A phenylalanine stood out at this site, set on a loop beside a patch of valines and histidines. It belonged to our target, the IIA component of a glucose-subfamily phosphotransferase system from Halobacteroidaceae.

Here is the target: MFNLFGNSTKEITLKAPLTGEVVDLSEVPDDVFANKVVGDGLAIKPAKGKLVAPVAGTVKQVFPTKHAVGIETPEGVELLMHIGINTVELNGEGFERLIDEGAKVKPGDELIKFDIDYISENATAVVTPILITNMDDIEDIELANVTDITAGQDEILTVTI

And here is the starting minibinder, 63 residues long: EKERYLKIIEEIKEKKEEAEKKGKEKFDKEYLKKLIKEIKEKHGVNLEFLNIVFYRLFGKLYV

The two are predicted to dock like this:
Amino acid sequence: MFNLFGNSTKEITLKAPLTGEVVDLSEVPDDVFANKVVGDGLAIKPAKGKLVAPVAGTVKQVFPTKHAVGIETPEGVELLMHIGINTVELNGEGFERLIDEGAKVKPGDELIKFDIDYISENATAVVTPILITNMDDIEDIELANVTDITAGQDEILTVTI
Amino acid sequence: EKERYLKIIEEIKEKKEEAEKKGKEKFDKEYLKKLIKEIKEKHGVNLEFLNIVFYRLFGKLYV
Repeated sequence: MFNLFGNSTKEITLKAPLTGEVVDLSEVPDDVFANKVVGDGLAIKPAKGKLVAPVAGTVKQVFPTKHAVGIETPEGVELLMHIGINTVELNGEGFERLIDEGAKVKPGDELIKFDIDYISENATAVVTPILITNMDDIEDIELANVTDITAGQDEILTVTI
Repeated sequence: EKERYLKIIEEIKEKKEEAEKKGKEKFDKEYLKKLIKEIKEKHGVNLEFLNIVFYRLFGKLYV
């Protein structure tokens, strides 16, 4: 997208990375996420234990305990998908990595398999923040007006750069 | 509380910048584990917060 002052503006649209229910970040039971300390976006209550890529990009890191994945898009959007709350304390139990760091991905590519029941029983919550972590580089984000979503299919968020 | 977290993030960022000014090019596993422990003990913040912040600031996380 082009504006009158010669700057280009781009929009990047995210597909659902999980099948489940979209909830507001303010409902996440952790102040760091709820108050947007580390990023802005939305959260998802997963109905299925498979995290997929929401956008084309490169897997920047799979966290050592496999509960979070960082993706960087070609446009420079830094995305963090954090499965559950306080799930770092599970030390990888209940998670299976399906993708390598440095891999190029497209919407729907499988990233992490996880055990919803195990996480719900052993961590604070299974609700999963989906965050843009470099908001200082972002002009705006717009949440889609959706609640029930299917991984790889529904559009959930648009980023304007 | 949001402001408190933001000040902790700035402290970590300053430590990174100071190390870079002294020529540090890579932040290995031992360095990052030591710094996480130091910040956790000093401020009483949890590992979940620190892991995200360290990922953002250092681009790589080993813990």

All the structures and binding effects that follow came from computation, and none was measured.

That phenylalanine was the target's Phe63, and the binder met it with Tyr55 and Leu61. The binder's third helix supplied most of the interface, while its first helix reached the target's Val32, Asn35 and Val37. Every edit was made in the binder.

## Variant 1

With Leu32Gln, Asn51Trp and Tyr55Phe, the binder was predicted to bind more tightly. On the third helix, Asn51 had only grazed the target's Phe63 and Val88. Tryptophan spread across both, along with Pro64, Thr65 and His67. Phe55 kept the tyrosine's contacts and added the target's Leu80, while binder position 32 stayed out of the interface. Greater burial of nonpolar surface was a plausible reason, though no single edit could take the credit. All three were carried forward.

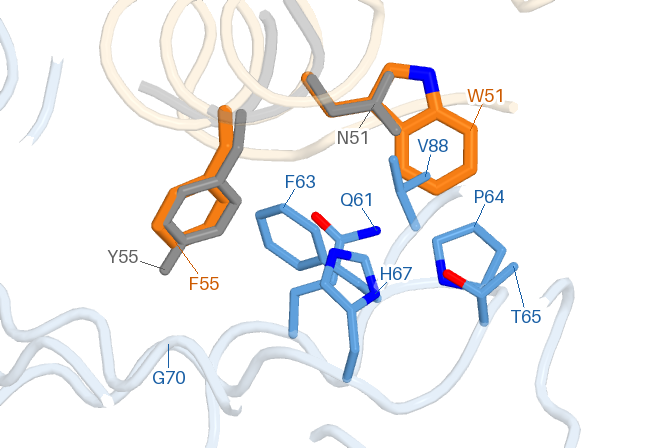
Tyr55Phe and Asn51Trp, with old side chains in gray, new ones in orange, and target residues including Phe63, His67 and Val88 in blue. Here and below, any dashes link polar atoms that lie close in one sampled model; the discussion ignores those that don't recur across predictions.

## Variant 2

What Tyr5Leu, Leu47Asn and Trp51Met did to predicted binding, relative to the best design so far, was reduce it sharply. Leu5 no longer reached the target's Val32, and Met51 gave up its Pro64 and Thr65. Asn47 traded contact with the target's Val88 for a hydrogen bond to Glu89, probably poor compensation for so much lost packing.

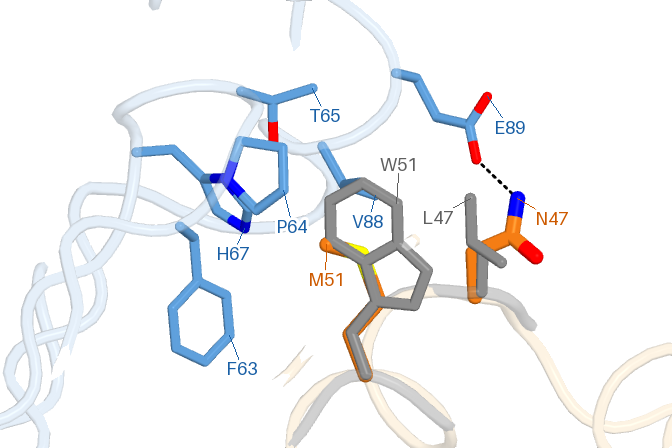
Trp51Met and Leu47Asn beside the target's Phe63, Pro64, Thr65, Val88 and Glu89.

## Variant 3

With Arg56His installed, the design was an inferior binder in the prediction. Arginine, on the third helix, had hydrogen-bonded to the backbone of the target's Val37 and rested against Thr133. Histidine engaged the target's Glu78 and Asn134 instead, and the binder's Leu47 and Ile52 lost contacts. Arginine's longer reach seemed to suit this spot.

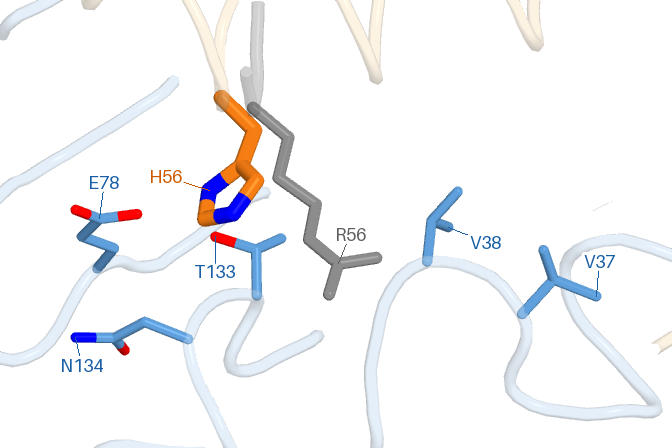
Arg56His among the target's Val37, Glu78, Thr133 and Asn134.

## Variant 4

The Glu48Asn edit hurt computed binding. Early in the third helix, glutamate had hydrogen-bonded to the backbone of the target's Asn86 and Thr87, despite lying near the negatively charged Asp30. Asparagine bonded to the target's His67 and His82 but let go of that backbone, presumably because it was a carbon shorter.

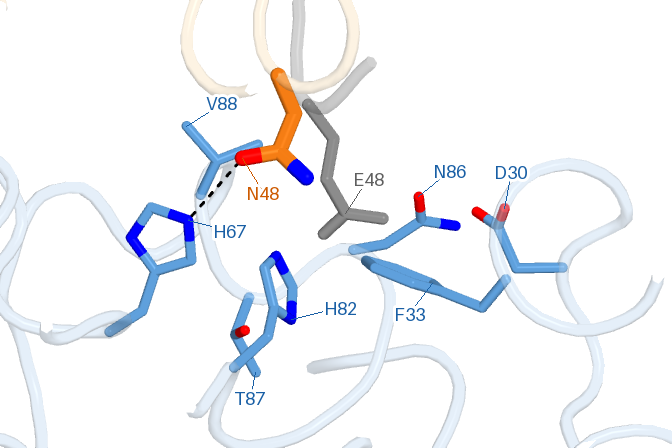
Glu48Asn with the target's Asp30, His67, His82, Asn86 and Thr87.

## Variant 5

In the modelling, Ile9Tyr, Asn46His and Leu61Gln appeared to compromise binding severely. The binder's Ile9 and Asn46 had been marginal contacts, whereas its Leu61, in the closing loop, had lain against the target's Phe63 and Pro64. The variant could not be placed reliably on the target, so there were no new contacts to explain the loss.

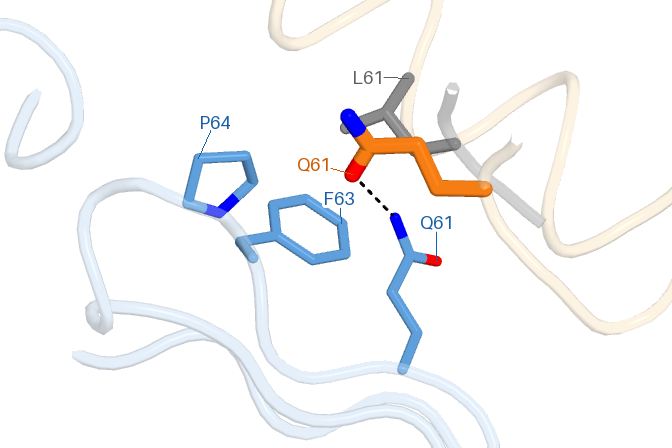
Leu61Gln near the target's Gln61, Phe63 and Pro64.

## Variant 6

Next came the binder carrying Lys24Ile, Glu48Pro and Phe55Tyr, which underperformed the best design so far in predicted binding. Binder position 24 had no lasting contact either way. Pro48 touched the target's Val88 but made none of glutamate's hydrogen bonds, and Tyr55 lost the target's Leu80. Either loss could have contributed.

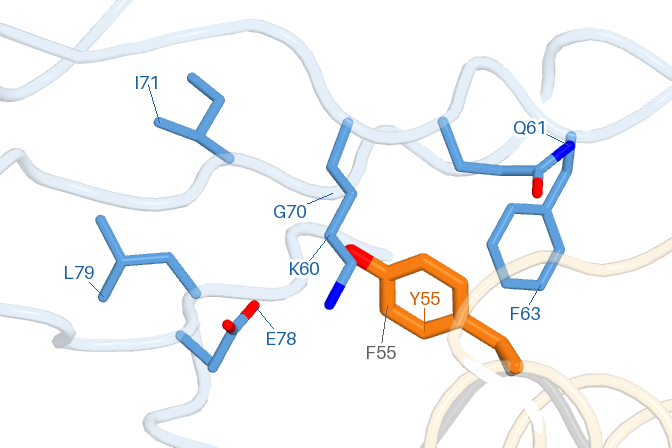
Phe55Tyr beside the target's Lys60, Gln61, Phe63 and Gly70.

## Variant 7

With Gly59Ala, the binder was predicted to bind far less tightly. Both residues merely brushed the target's Lys60, so direct contact did not explain it. Glycine can adopt backbone angles that strain other residues, and this loop may have needed them. Consistent with a shifted fit, the binder's Ile52 lost the target's His82, and its Arg56 lost the bond to the target's Val37.

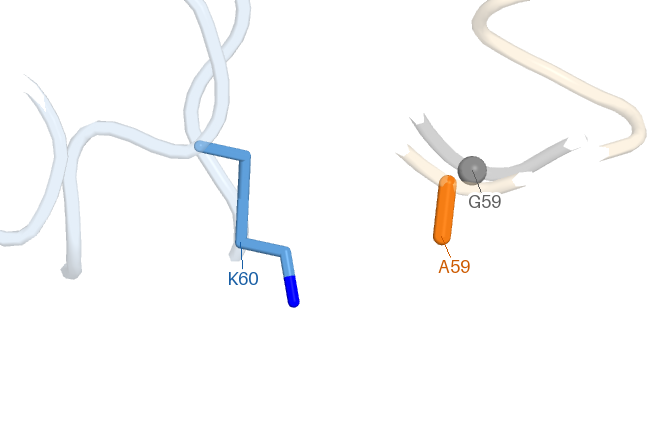
Gly59Ala near the target's Lys60.

## Variant 8

What Lys60His did to computed binding was essentially nothing. The binder's loop lysine had formed a salt bridge with the target's Glu101. Histidine hydrogen-bonded to that glutamate and to the target's Gln61, apparently a fair exchange, although some packing against the target's His82 disappeared. Lysine stayed.

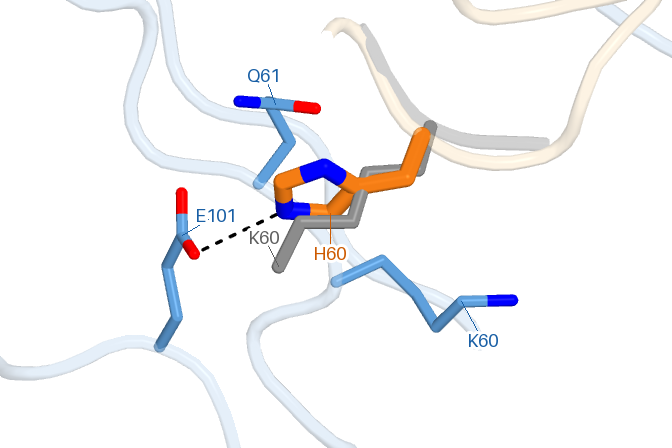
Lys60His with the target's Lys60, Gln61 and Glu101.

## Variant 9

With Ile9Trp, Trp51Ser and Phe55Asn installed, the design was expected to be a poorer binder. Trp9 settled against the target's Val37, but Ser51 scarcely reached the target, and Asn55 kept only the target's Phe63. Small polar side chains probably left exposed much of what the aromatic rings had covered.

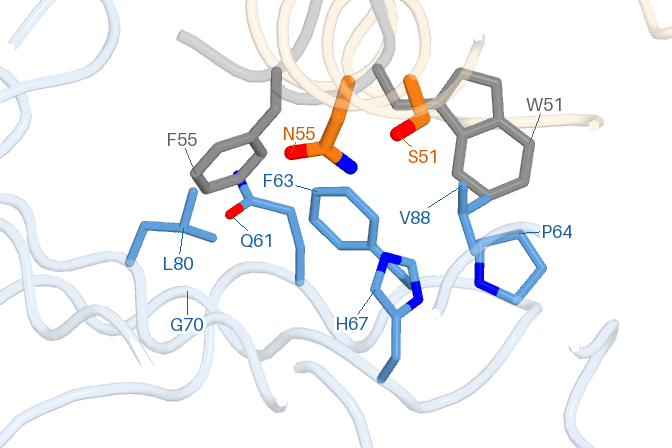
Phe55Asn and Trp51Ser facing the target's Phe63, His67, Leu80 and Val88.

## Variant 10

Together, Glu38Lys, Trp51Pro and Phe55Tyr hurt predicted binding. Position 38, on the binder's second helix, stayed clear of the target. Pro51 only skimmed the target's Phe63 and Val88, and Tyr55 lost the target's Gly70 and Leu80. Reduced coverage was again a likely cause, and proline may also have disturbed the helix.

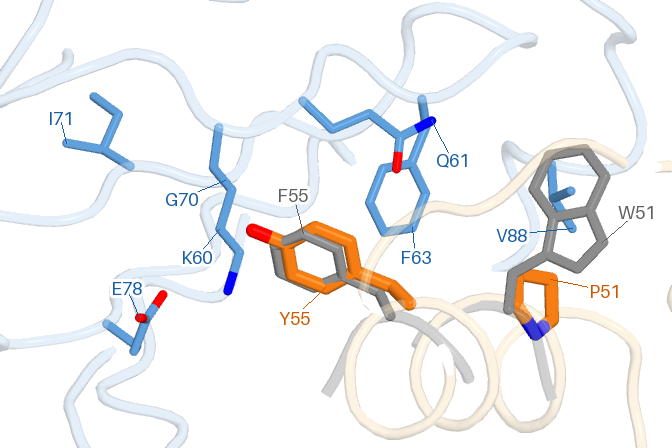
Phe55Tyr and Trp51Pro with the target's Gln61, Phe63, Gly70 and Val88.

## Variant 11

In the calculation, Lys2Arg appeared to boost binding. On the first helix, both side chains leaned on the target's Asn35 and hydrogen-bonded to its backbone, so the contacts did not explain the gain. Arginine's flat guanidinium group might have offered better bonding geometry. This became the best design so far.

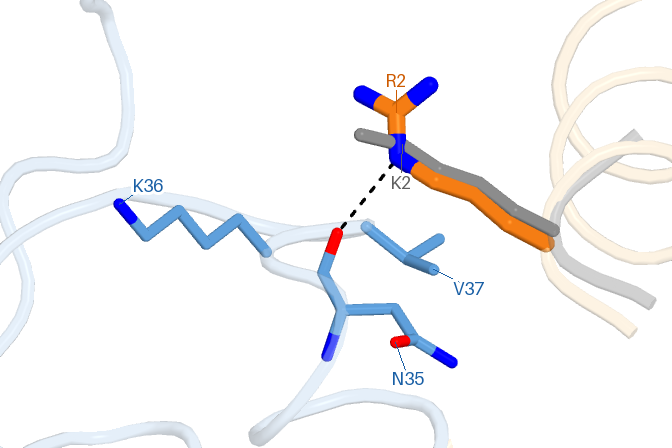
Lys2Arg beside the target's Asn35, Lys36 and Val37.

## Variant 12

The binder carrying Arg2Phe, Tyr5Thr and Leu6Thr fell far short of the best design so far in modelled binding. Phe2 touched the target's Asn35 and Val37, but its ring could not replace arginine's hydrogen bond. Thr5 lost the target's Val32, and Thr6 made no lasting contact. The binder's Glu48 also lost its bonds to the target backbone, suggesting that these first-helix edits had unsettled the wider interface.

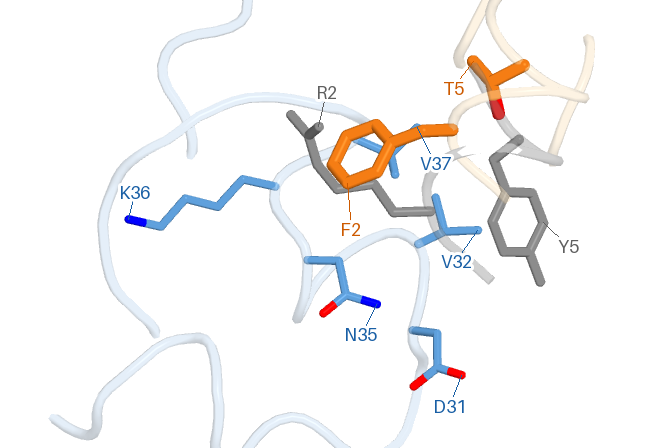
Arg2Phe and Tyr5Thr near the target's Val32, Asn35 and Val37.

## Variant 13

With Phe55Val, Arg56Leu and Leu61Phe, the binder was predicted to bind much less tightly. Val55 retained only the target's Gln61 and Phe63. Leu56 still met the target's Thr133 but lost the bond to Val37, and Phe61 left the interface. The salt bridge to the target's Glu101 went too. All the new side chains were hydrophobic, so that property alone was apparently not enough.

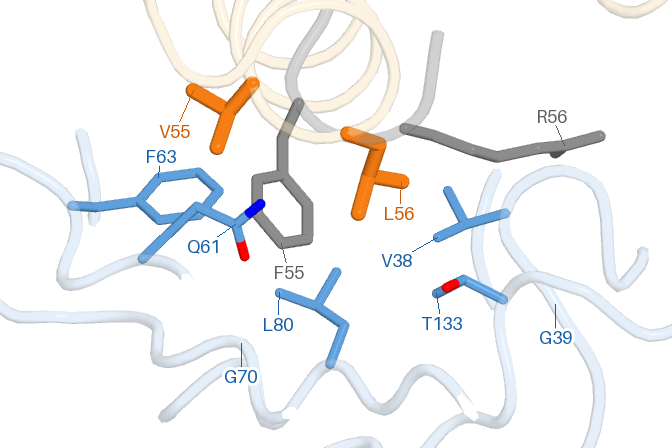
Phe55Val and Arg56Leu among the target's Gln61, Phe63, Leu80 and Thr133.

## Variant 14

What Leu57Val did to predicted binding was next to nothing. Although position 57 lay on the binder's third helix, neither side chain held a contact with the target, which probably explained the tolerance. Leucine was retained.

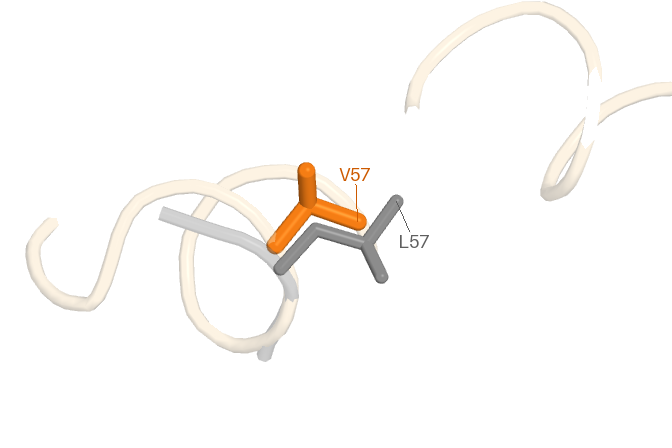
Leu57Val, with no target residue close enough to be drawn.

## Variant 15

With Glu48Pro installed alone, the design was computed to be a far inferior binder. Proline touched the target's Val88 but gave up His82 and the backbone bonds to Asn86 and Thr87. The binder's Phe55 also lost the target's Leu80. As with asparagine, failure to reach that stretch of backbone was a likely cost.

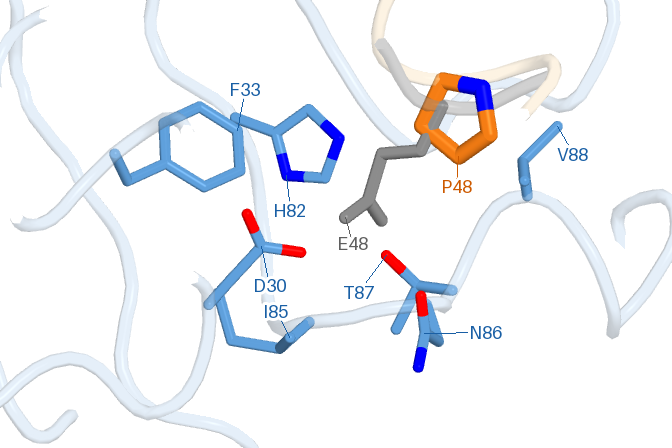
Glu48Pro with the target's His82, Asn86, Thr87 and Val88.

## Variant 16

The Glu48Gln edit helped predicted binding. Glutamine kept the backbone bond to the target's Asn86, though not to Thr87, and nestled against Phe33 and His82. Where glutamate had placed a negative charge near the target's Asp30, the neutral amide made a hydrogen bond. Asparagine and proline had also removed the charge, yet fared worse, so the likely advantage was doing so while preserving length and hydrogen bonding. The edit was kept.

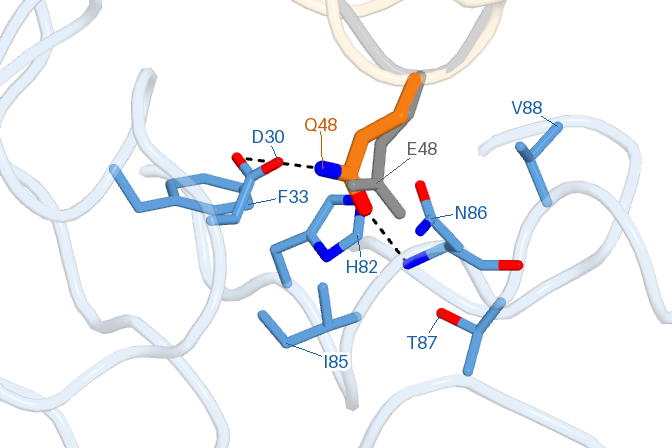
Glu48Gln among the target's Asp30, Phe33, His82 and Asn86.

## What the target asked for

The best design overall combined Lys2Arg, Leu32Gln, Glu48Gln, Asn51Trp and Tyr55Phe. It was predicted to bind far better than the start, with a confidently modelled interface.

Here is its sequence: ERERYLKIIEEIKEKKEEAEKKGKEKFDKEYQKKLIKEIKEKHGVNLQFLWIVFFRLFGKLYV

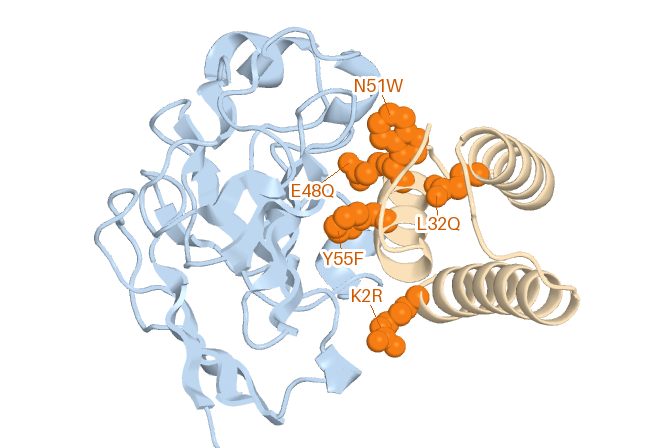
The whole final complex, with the target in pale blue, the binder in pale orange, and side chains that differ from the start as orange spheres.

The predictions favored a third helix with large aromatic side chains around the target's Phe63: tryptophan at binder position 51 and phenylalanine at 55, although neither was tested alone. They favored a long, neutral hydrogen-bonding side chain at 48, between the target's Asp30 and Asn86, and arginines at binder positions 2 and 56 that reached the target's backbone.

In support, the binder's Tyr5, Leu47, Phe49, Ile52 and Leu61 covered largely nonpolar surface, though their separate contributions were not established. Either lysine or histidine at binder position 60 could partner the target's Glu101.

The predictions argued against a negative charge, a shorter amide or proline at binder position 48, histidine at 56, and even alanine in place of Gly59. Combinations that shrank the binder's aromatic residues at 5, 51 or 55 also fared poorly. In these models, the target preferred broad rings over its nonpolar patches, bordered by polar side chains long enough to find its backbone.